Interviewer: The target is a putative HTH domain antitoxin from Thermoanaerobacteraceae: MTAGVFNMAKVTLELPDEVLPLVAEGQDPVPGLKRRLAVALYAEGALSMGSAALLAGMPYMDFWELVTGLGLGPRYTEQHYKEDVKALKELGLL

The starting binder is a nanobody: DVQLQASGGGSVQAGGSLRLSCVASQNLSRYAGLGWYRQVPGSQRERVALILSGRTQYAGSVEGRFTISRDNAKNSIYLQMNNLKPEDSAVYYCRAISFFSYWGQGTQVTVSS

This is the structural model for those sequences.
């Protein structure tokens, strides 16, 4: 069975007691940390939508809904950025 | 962690209207998205209407007939369903989209011909 494209490694994180409840569901912070990492790596272009969904442990469409709701949907990339900058300049807001 | 309470389901004749409500226990502005889904026994849940980043999206089968809306002051989302058809019969679920998805309990909509 193909689990994904990732080779696995382990890391240990120390986090402030105040931060753990923000990212955990129940007592396990790992799923919430992975989802946030996946969104960040997708947003910076380091992972594709599909690879990021795998890292997040989410079905593709669920991950798409999450990133789209955050304003980071597919093709919100260099082209999207250029189009937004152009539109704002034409309106005199830049 | 959020609790979602859906209501407003029921039985109506074709052509009728229903308004579904979903009340959240927390401020809706905290979520990336909000939406309504429906499921007929033996099928996967299907997307009906979503609000993602302030924009609405509808399944083609309901566009023009259904309207999703939100009221942040009441921590509620709604689904206005007009011109209902027997094909709209399903259990309807509301959802808050975040790093952890939150689902409401379903409410049954039954449309008789």
């Amino acid at each position: 069975m193909t689990a994904g494209v990732f080779n696995m490694a382990k890391v240990t994180l120390e986090l402030p007691d105040e931060v753990l409840p923000l990212v955990a569901e129940g007592q396990d912070p790992v799923p919430g940390l992975k989802r946030r990492l996946a969104v960040a790596l997708y947003a910076e272009g380091a992972l594709s939508m599909g690879s990021a969904a795998l890292l997040a442990g989410m079905p593709y469409m669920d991950f798409w809904e999450l990133v789209t709701g955050l304003g980071l949907g597919p093709r919100y990339t260099e082209q999207h950025y250029k189009e937004d900058v152009k539109a704002l300049k034409e309106l005199g807001l830049l | 962690d959020v609790q979602l309470q859906a209501s407003g389901g029921g039985s109506v004749q074709a052509g009728g209207s229903l308004r579904l409500s979903c009340v959240a226990s927390q401020n809706l502005s905290r979520y990336a998205g909000l939406g309504w889904y429906r499921q007929v026994p033996g099928s996967q849940r299907e997307r009906v209407a979503l609000i993602l980043s302030g924009r609405t999206q509808y399944a083609g089968s309901v566009e023009g007939r259904f309207t999703i809306s939100r009221d942040n002051a009441k921590n509620s989302i709604y689904l206005q369903m007009n011109n209902l058809k027997p094909e709209d019969s399903a259990v309807y679920y509301c959802r808050a989209i975040s790093f952890f998805s939150y689902w409401g309990q379903g409410t049954q909509v039954t449309v008789s011909s």

Where do they meet?

Designer: On a mostly helical surface, with both chains numbered sequentially. Binder Phe99 lies against target Arg35, Arg36, Val39, Leu66 and Leu70, and binder Phe100 against Val23, Ala24, Glu25 and Gly32. The binder's Arg47 and Arg95 pair with target Glu65, and its CDR2 loop rests on Trp64, Thr68 and Gly69. Every structure and effect here is computed, not measured.

Interviewer: Do the binder mutations S53G and F100Y compromise recognition of the target?

Designer: Yes, predicted recognition suffers. Ser53 in CDR2 touches target Gly69 in the starting design, and Phe100 in CDR3 sits by Ala24. The mutant has no reliable pose, so contacts cannot show whether the flexible glycine or the added hydroxyl is responsible.

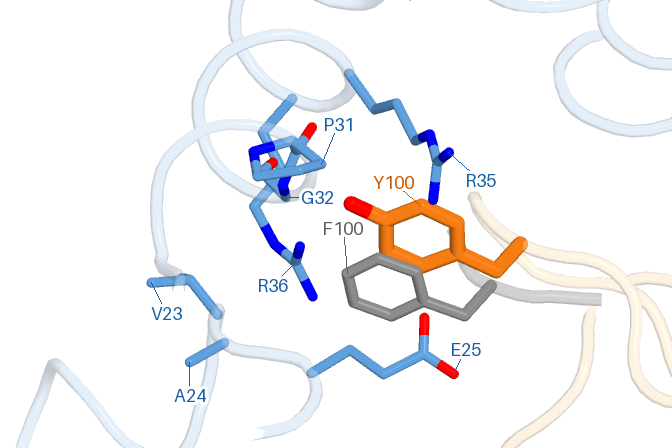
F100Y overlaid on the parent pose near target Ala24, Glu25 and Gly32, with the old side chain gray, the new orange and target residues blue. Only one of the repeated predictions is pictured each time, with dashes for its possible hydrogen bonds; a bond that most other predictions lack is treated as absent in the text.

Interviewer: What would you expect from F99Y alone?

Designer: Expect much weaker binding, with no dependable pose. Phe99 packs among target Val39, Leu66, Leu70 and two arginines, and a hydroxyl may be costly to bury there.

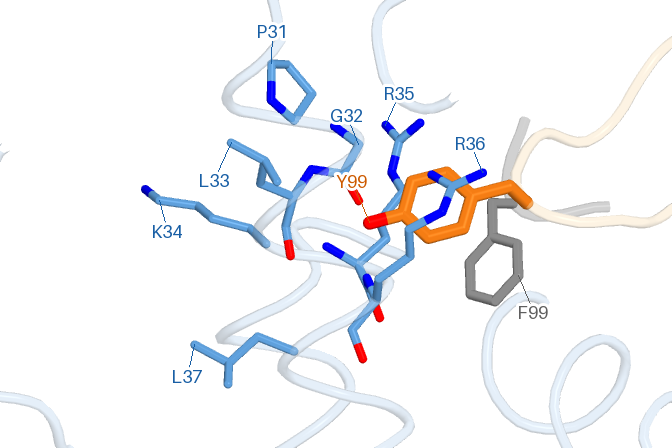
F99Y overlaid on the parent pose near target Arg35 and Arg36.

Interviewer: Would G33S with F100Y bind any differently from the parent sequence?

Designer: Yes, more strongly in the prediction, and this becomes the parent sequence. In CDR1, Gly33 has no steady contact, whereas Ser33 hydrogen-bonds to target Glu65. Tyr100 keeps much of the phenylalanine's packing and adds hydrogen bonds to the target backbone at Ala24, Asp28 and Gly32. Either mutation could contribute.

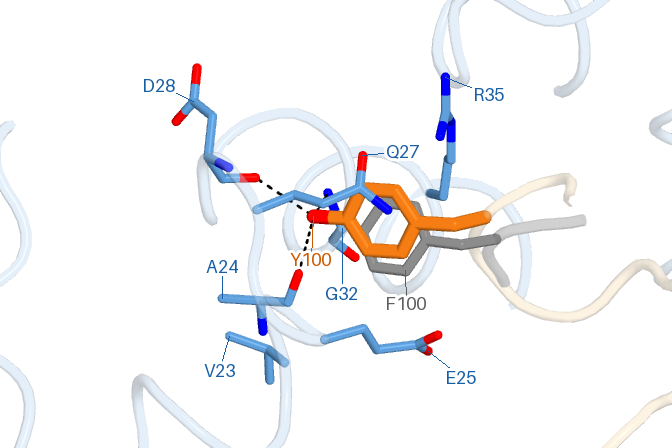
F100Y among target Ala24, Asp28 and Gly32.

Interviewer: Do S98F, F99I, Y100T and Y102W compromise recognition?

Designer: Yes, severely, by prediction. These CDR3 mutations replace both central rings, plus Ser98 and Tyr102, which hydrogen-bond to target Glu25. No trustworthy pose emerges, and no single mutation can be blamed.

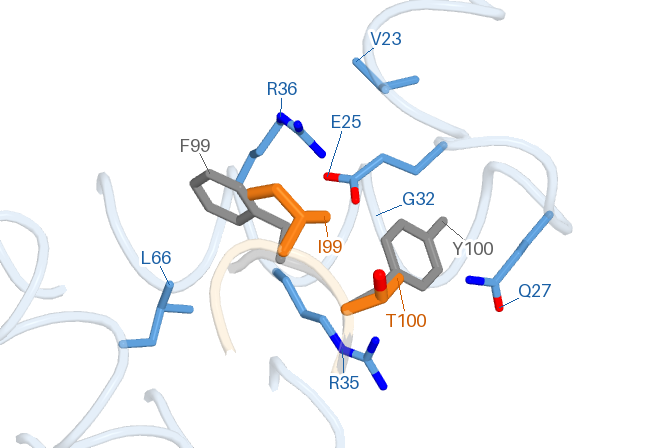
Y100T and F99I overlaid on the parent pose near target Gly32, Arg35 and Leu66.

Interviewer: What would you expect from I97L with F99L?

Designer: Weaker binding, probably. In CDR3, Leu97 adds target Asp62 to the isoleucine's contacts with Glu65 and Leu66. Leu99 keeps the backbone hydrogen bond to target Arg35 but loses Val39, Leu66 and Leu70, suggesting it is too short for that hydrophobic patch.

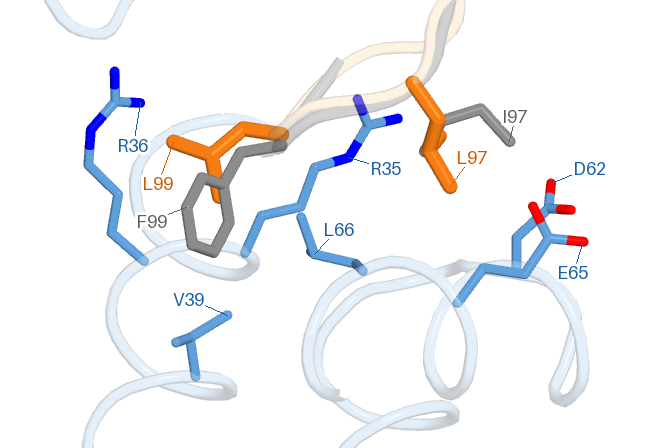
F99L and I97L near target Arg35, Val39, Asp62 and Leu66.

Interviewer: Would F99Y with Y102K bind any differently?

Designer: Yes, more weakly, as modelled. Tyr99 keeps most of the phenylalanine's contacts but loses target Leu66. Lys102 gives up the tyrosine's hydrogen bond to target Glu25 and, despite its opposite charge, forms no steady salt bridge.

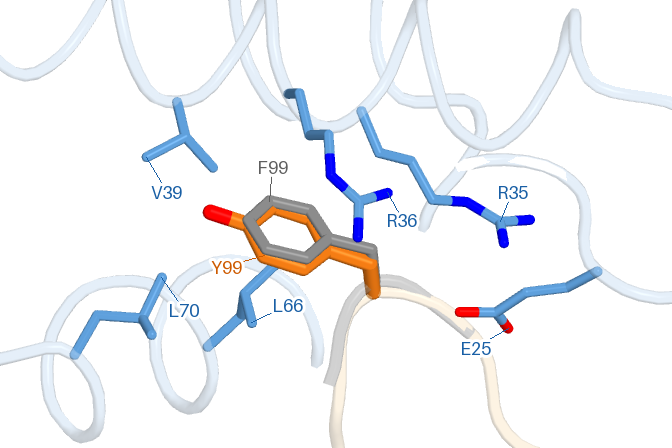
F99Y near target Arg35, Val39, Leu66 and Leu70.

Interviewer: Do L50D, R95K, Y100H and Y102L compromise recognition?

Designer: Yes, predicted recognition declines. In CDR2, Asp50 puts a negative charge beside target Glu65, where leucine packs. Lys95 preserves the salt bridge to target Asp62. His100 swaps the tyrosine's backbone hydrogen bonds for one to target Val23, and Leu102 cannot bond to Glu25. Repulsion and lost bonds may both matter.

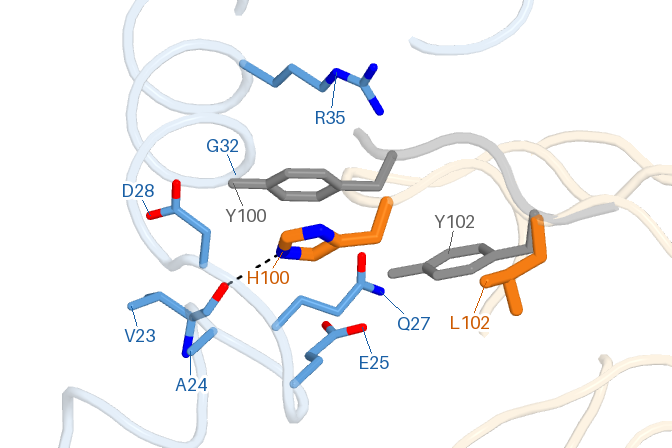
Y100H and Y102L near target Val23, Glu25 and Gln27.

Interviewer: What would you expect from Y100Q?

Designer: Expect weaker binding. Gln100 still hydrogen-bonds to the target backbone at Ala24, but loses Asp28 and Gly32 and packs only against Glu25. Polarity alone apparently cannot replace a broad ring carrying a hydroxyl.

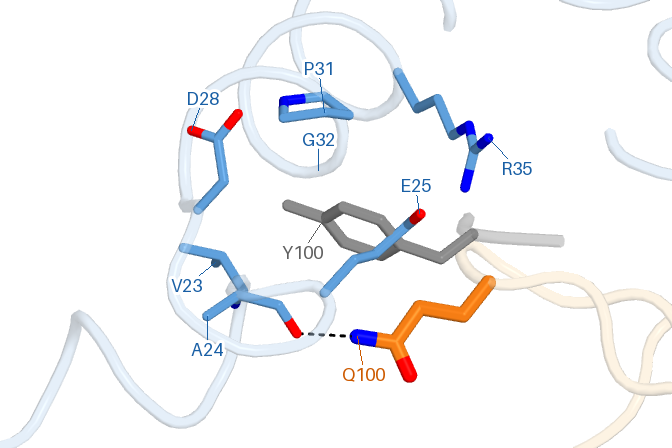
Y100Q near target Ala24, Glu25, Asp28 and Gly32.

Interviewer: Would I97L by itself make any difference?

Designer: Yes, it is predicted to bind more strongly, and it joins the parent sequence. Leu97 trades target Leu66 for Asp62 while keeping Glu65, and binder Tyr100 picks up Pro31. Other contacts disappear, so the gain isn't fully explained. It does suggest that F99L causes the loss when the two are combined.

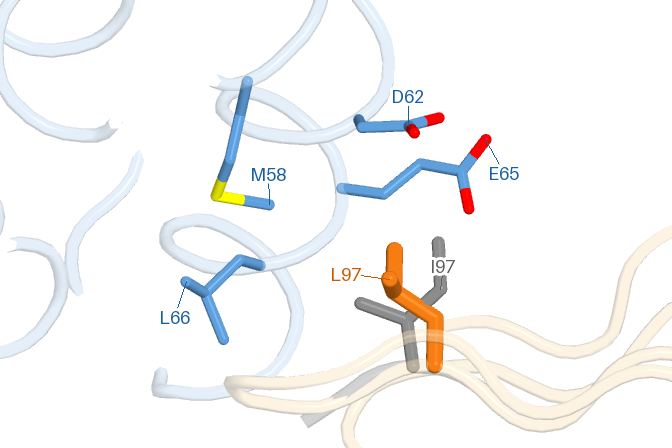
I97L near target Asp62, Glu65 and Leu66.

Interviewer: Does L52V compromise recognition?

Designer: No, predicted recognition is essentially unaffected, and the parent sequence stays. This shorter CDR2 side chain loses target Glu65 but keeps Trp64 and Thr68, which seems sufficient.

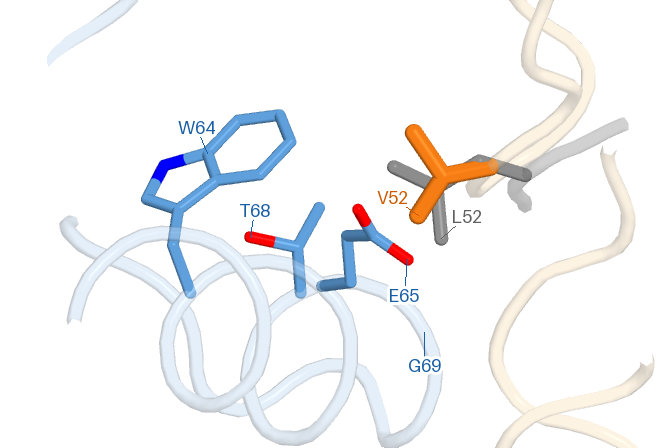
L52V near target Trp64, Glu65 and Thr68.

Interviewer: What would you expect from S33L, L50M, L52F and Y102L?

Designer: Much weaker binding, most likely. Leucines at 33 and 102 cannot reproduce the side-chain hydrogen bonds to target Glu65 and Glu25. Met50 and Phe52 might also crowd the helix carrying Glu65, but without a reliable pose that is conjecture.

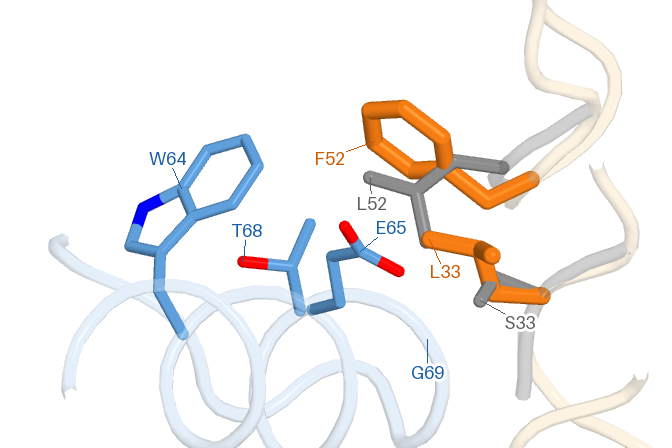
L52F and S33L overlaid on the parent pose near target Trp64, Glu65 and Thr68.

Interviewer: Would S53L, Q57F, S98T and Y100M bind any differently?

Designer: Yes, far more weakly, by prediction. Leu53 exchanges a hydrogen bond to the backbone of target Thr68 for contact with Gly69. Phe57 packs against target Trp64, which the glutamine only grazes, and position 98 remains marginal. Met100 loses the tyrosine's hydrogen bonds and most of its packing, making it my main suspect.

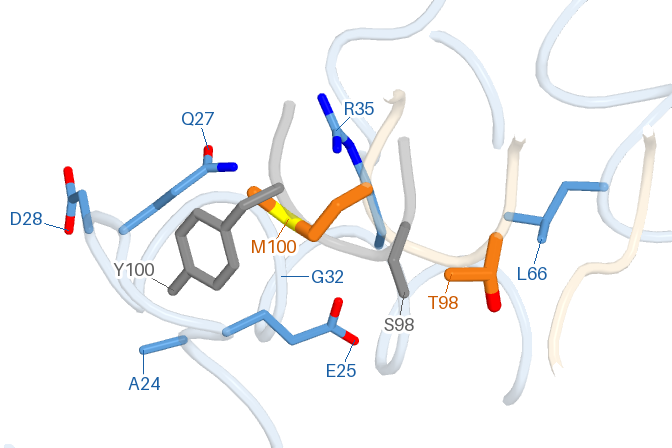
Y100M and S98T near target Ala24, Glu25 and Leu66.

Interviewer: Do S33L, S53A, L97I and Y100F compromise recognition?

Designer: Yes, a large loss is predicted, with no settled pose. The mutant strips hydroxyls from three residues that hydrogen-bond to the target, at Glu65, Thr68, Asp28 and Gly32. It also undoes the favorable Leu97, so the causes are entangled.

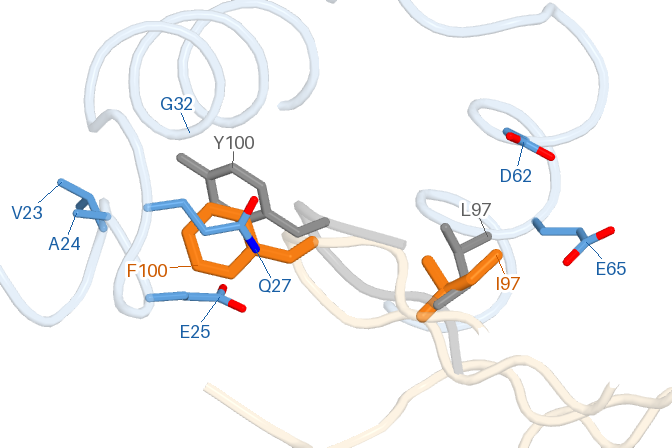
Y100F and L97I overlaid on the parent pose near target Ala24, Gly32 and Glu65.

Interviewer: What would you expect from L50D, L52K, L97K and S98Y?

Designer: Expect far weaker binding. Three leucines that pack against target Glu65 become charged, and little Ser98 becomes bulky. Lysines might seem suited to an acidic surface, but the lost nonpolar packing may matter more. The pose is too uncertain to tell.

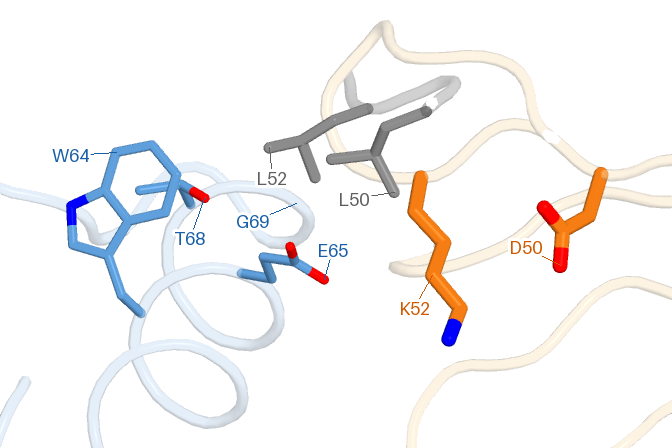
L52K and L50D near target Trp64, Glu65 and Thr68.

Interviewer: Would A32V with Y100R bind any differently?

Designer: Yes, much more weakly in the model. In CDR1, Val32 keeps the alanine's contacts with target Leu66 and Gly69 and adds Leu70. Arg100 gains a salt bridge to target Glu25 but abandons the tyrosine's other contacts, probably a poor exchange.

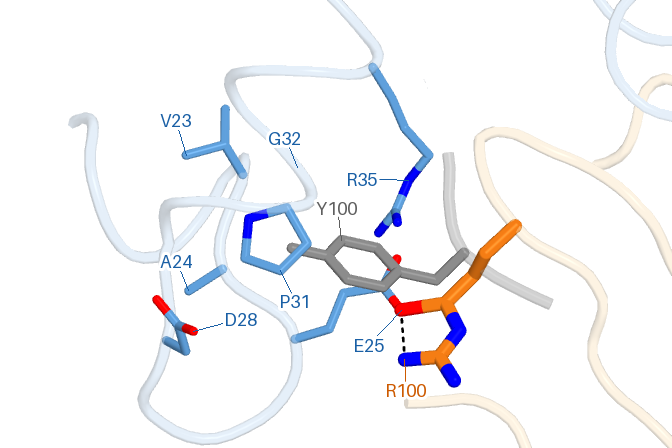
Y100R near target Glu25, Asp28 and Gly32.

Interviewer: Do A32Q and Q57I compromise recognition?

Designer: No, predicted recognition is about the same, so neither is kept. Gln32 adds packing and a hydrogen bond to the backbone of target Leu70, while Ile57 reaches Trp64, Tyr81 and Leu94. Why these extra contacts bring no gain is unclear.

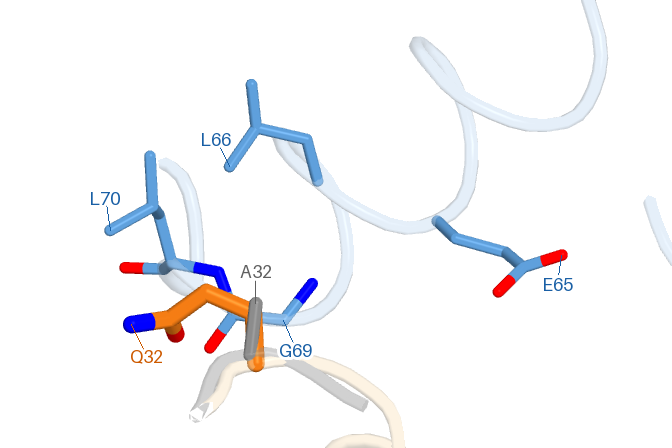
A32Q near target Leu66, Gly69 and Leu70.

Interviewer: What would you expect from Y31F, L52V, R55Q and Q57F?

Designer: Stronger binding, probably, and all four enter the parent sequence. Positions 31 and 55 have no steady target contact before or after. Val52 retains target Trp64, Glu65 and Thr68, while Phe57 turns a glancing touch on Trp64 into proper packing. That aromatic pairing is a plausible cause, though Q57F is never tried alone.

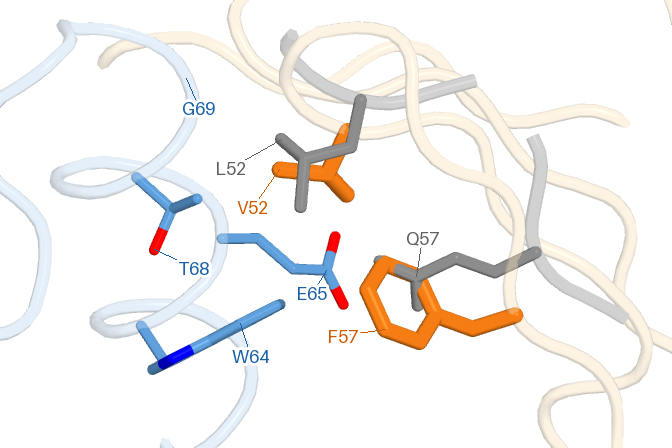
L52V and Q57F near target Trp64, Glu65 and Thr68.

Interviewer: Would S98W, F99W, Y100K and Y102Q bind any differently?

Designer: Yes, the prediction is far weaker binding. Trp99 keeps the phenylalanine's contacts and adds target Val39, and Trp98 reaches Leu70. But positions 98 and 102 lose their hydrogen bonds to target Glu25, and Lys100 retains only packing on that residue. Those losses seem to outweigh the added contacts.

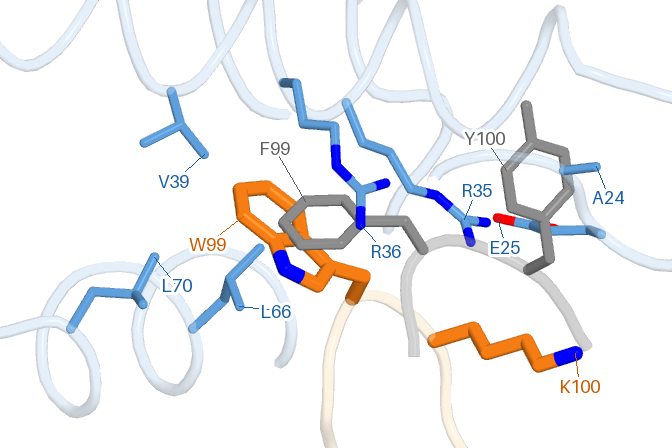
F99W and Y100K near target Glu25, Arg35, Val39 and Leu70.

Interviewer: Do V52L, Q55R, F57I and S98D compromise recognition?

Designer: Yes, heavily, as modelled. Leu52 adds target Gly69, Arg55 pairs with Glu78, and Ile57 touches Tyr81 and Val85 as well as Trp64. Asp98, however, replaces a hydrogen bond to target Glu25 with a like charge beside it. I suspect that repulsion, although losing the Phe57 ring could contribute.

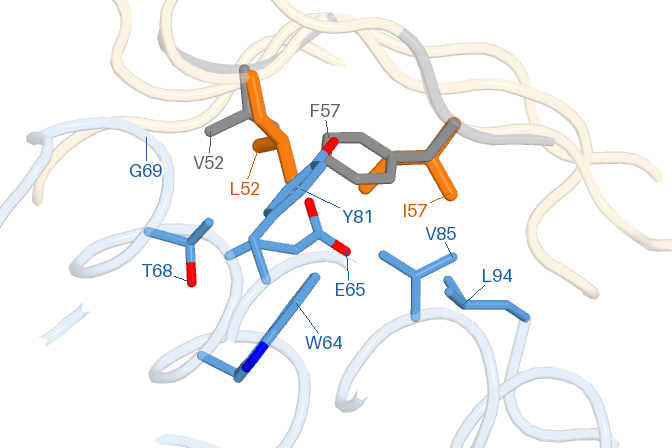
V52L and F57I near target Trp64, Tyr81 and Val85.

Interviewer: Which design comes out best overall?

Designer: The one carrying Y31F, G33S, L52V, R55Q, Q57F, I97L and F100Y, predicted to bind far better than the start: DVQLQASGGGSVQAGGSLRLSCVASQNLSRFASLGWYRQVPGSQRERVALIVSGQTFYAGSVEGRFTISRDNAKNSIYLQMNNLKPEDSAVYYCRALSFYSYWGQGTQVTVSS

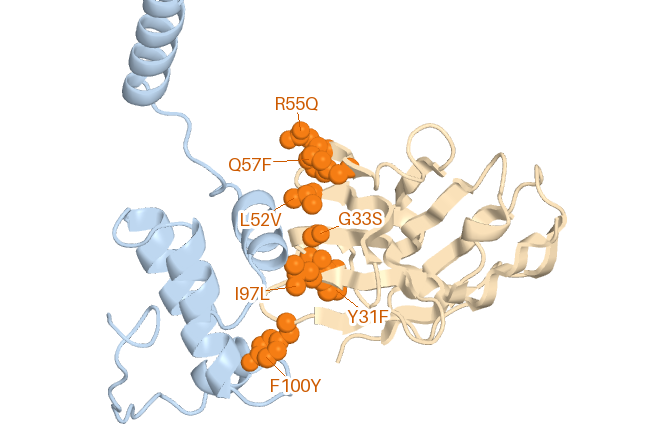
The final complex, with the target pale blue, the binder pale orange and side chains differing from the start as orange spheres.

Interviewer: What does this target want from a binder?

Designer: The predictions favor two rings in CDR3: Phe99 against target Arg35, Arg36, Leu66 and Leu70, and Tyr100 hydrogen-bonding to the backbone around Ala24, Asp28 and Gly32. Around target Asp62 and Glu65, they favor nonpolar packing from Leu50 and Leu97, a hydrogen bond from Ser33, and salt bridges from Arg47 and Arg95. Binder Ser98 and Tyr102 supply hydrogen bonds to target Glu25. Against target Trp64, leucine or valine serves at 52, and the best design has phenylalanine at 57.

Avoid replacing either CDR3 ring, and be wary of acidic side chains at 50 or 98, next to the target's glutamates. Extra contacts or a new salt bridge do not by themselves mean stronger predicted binding.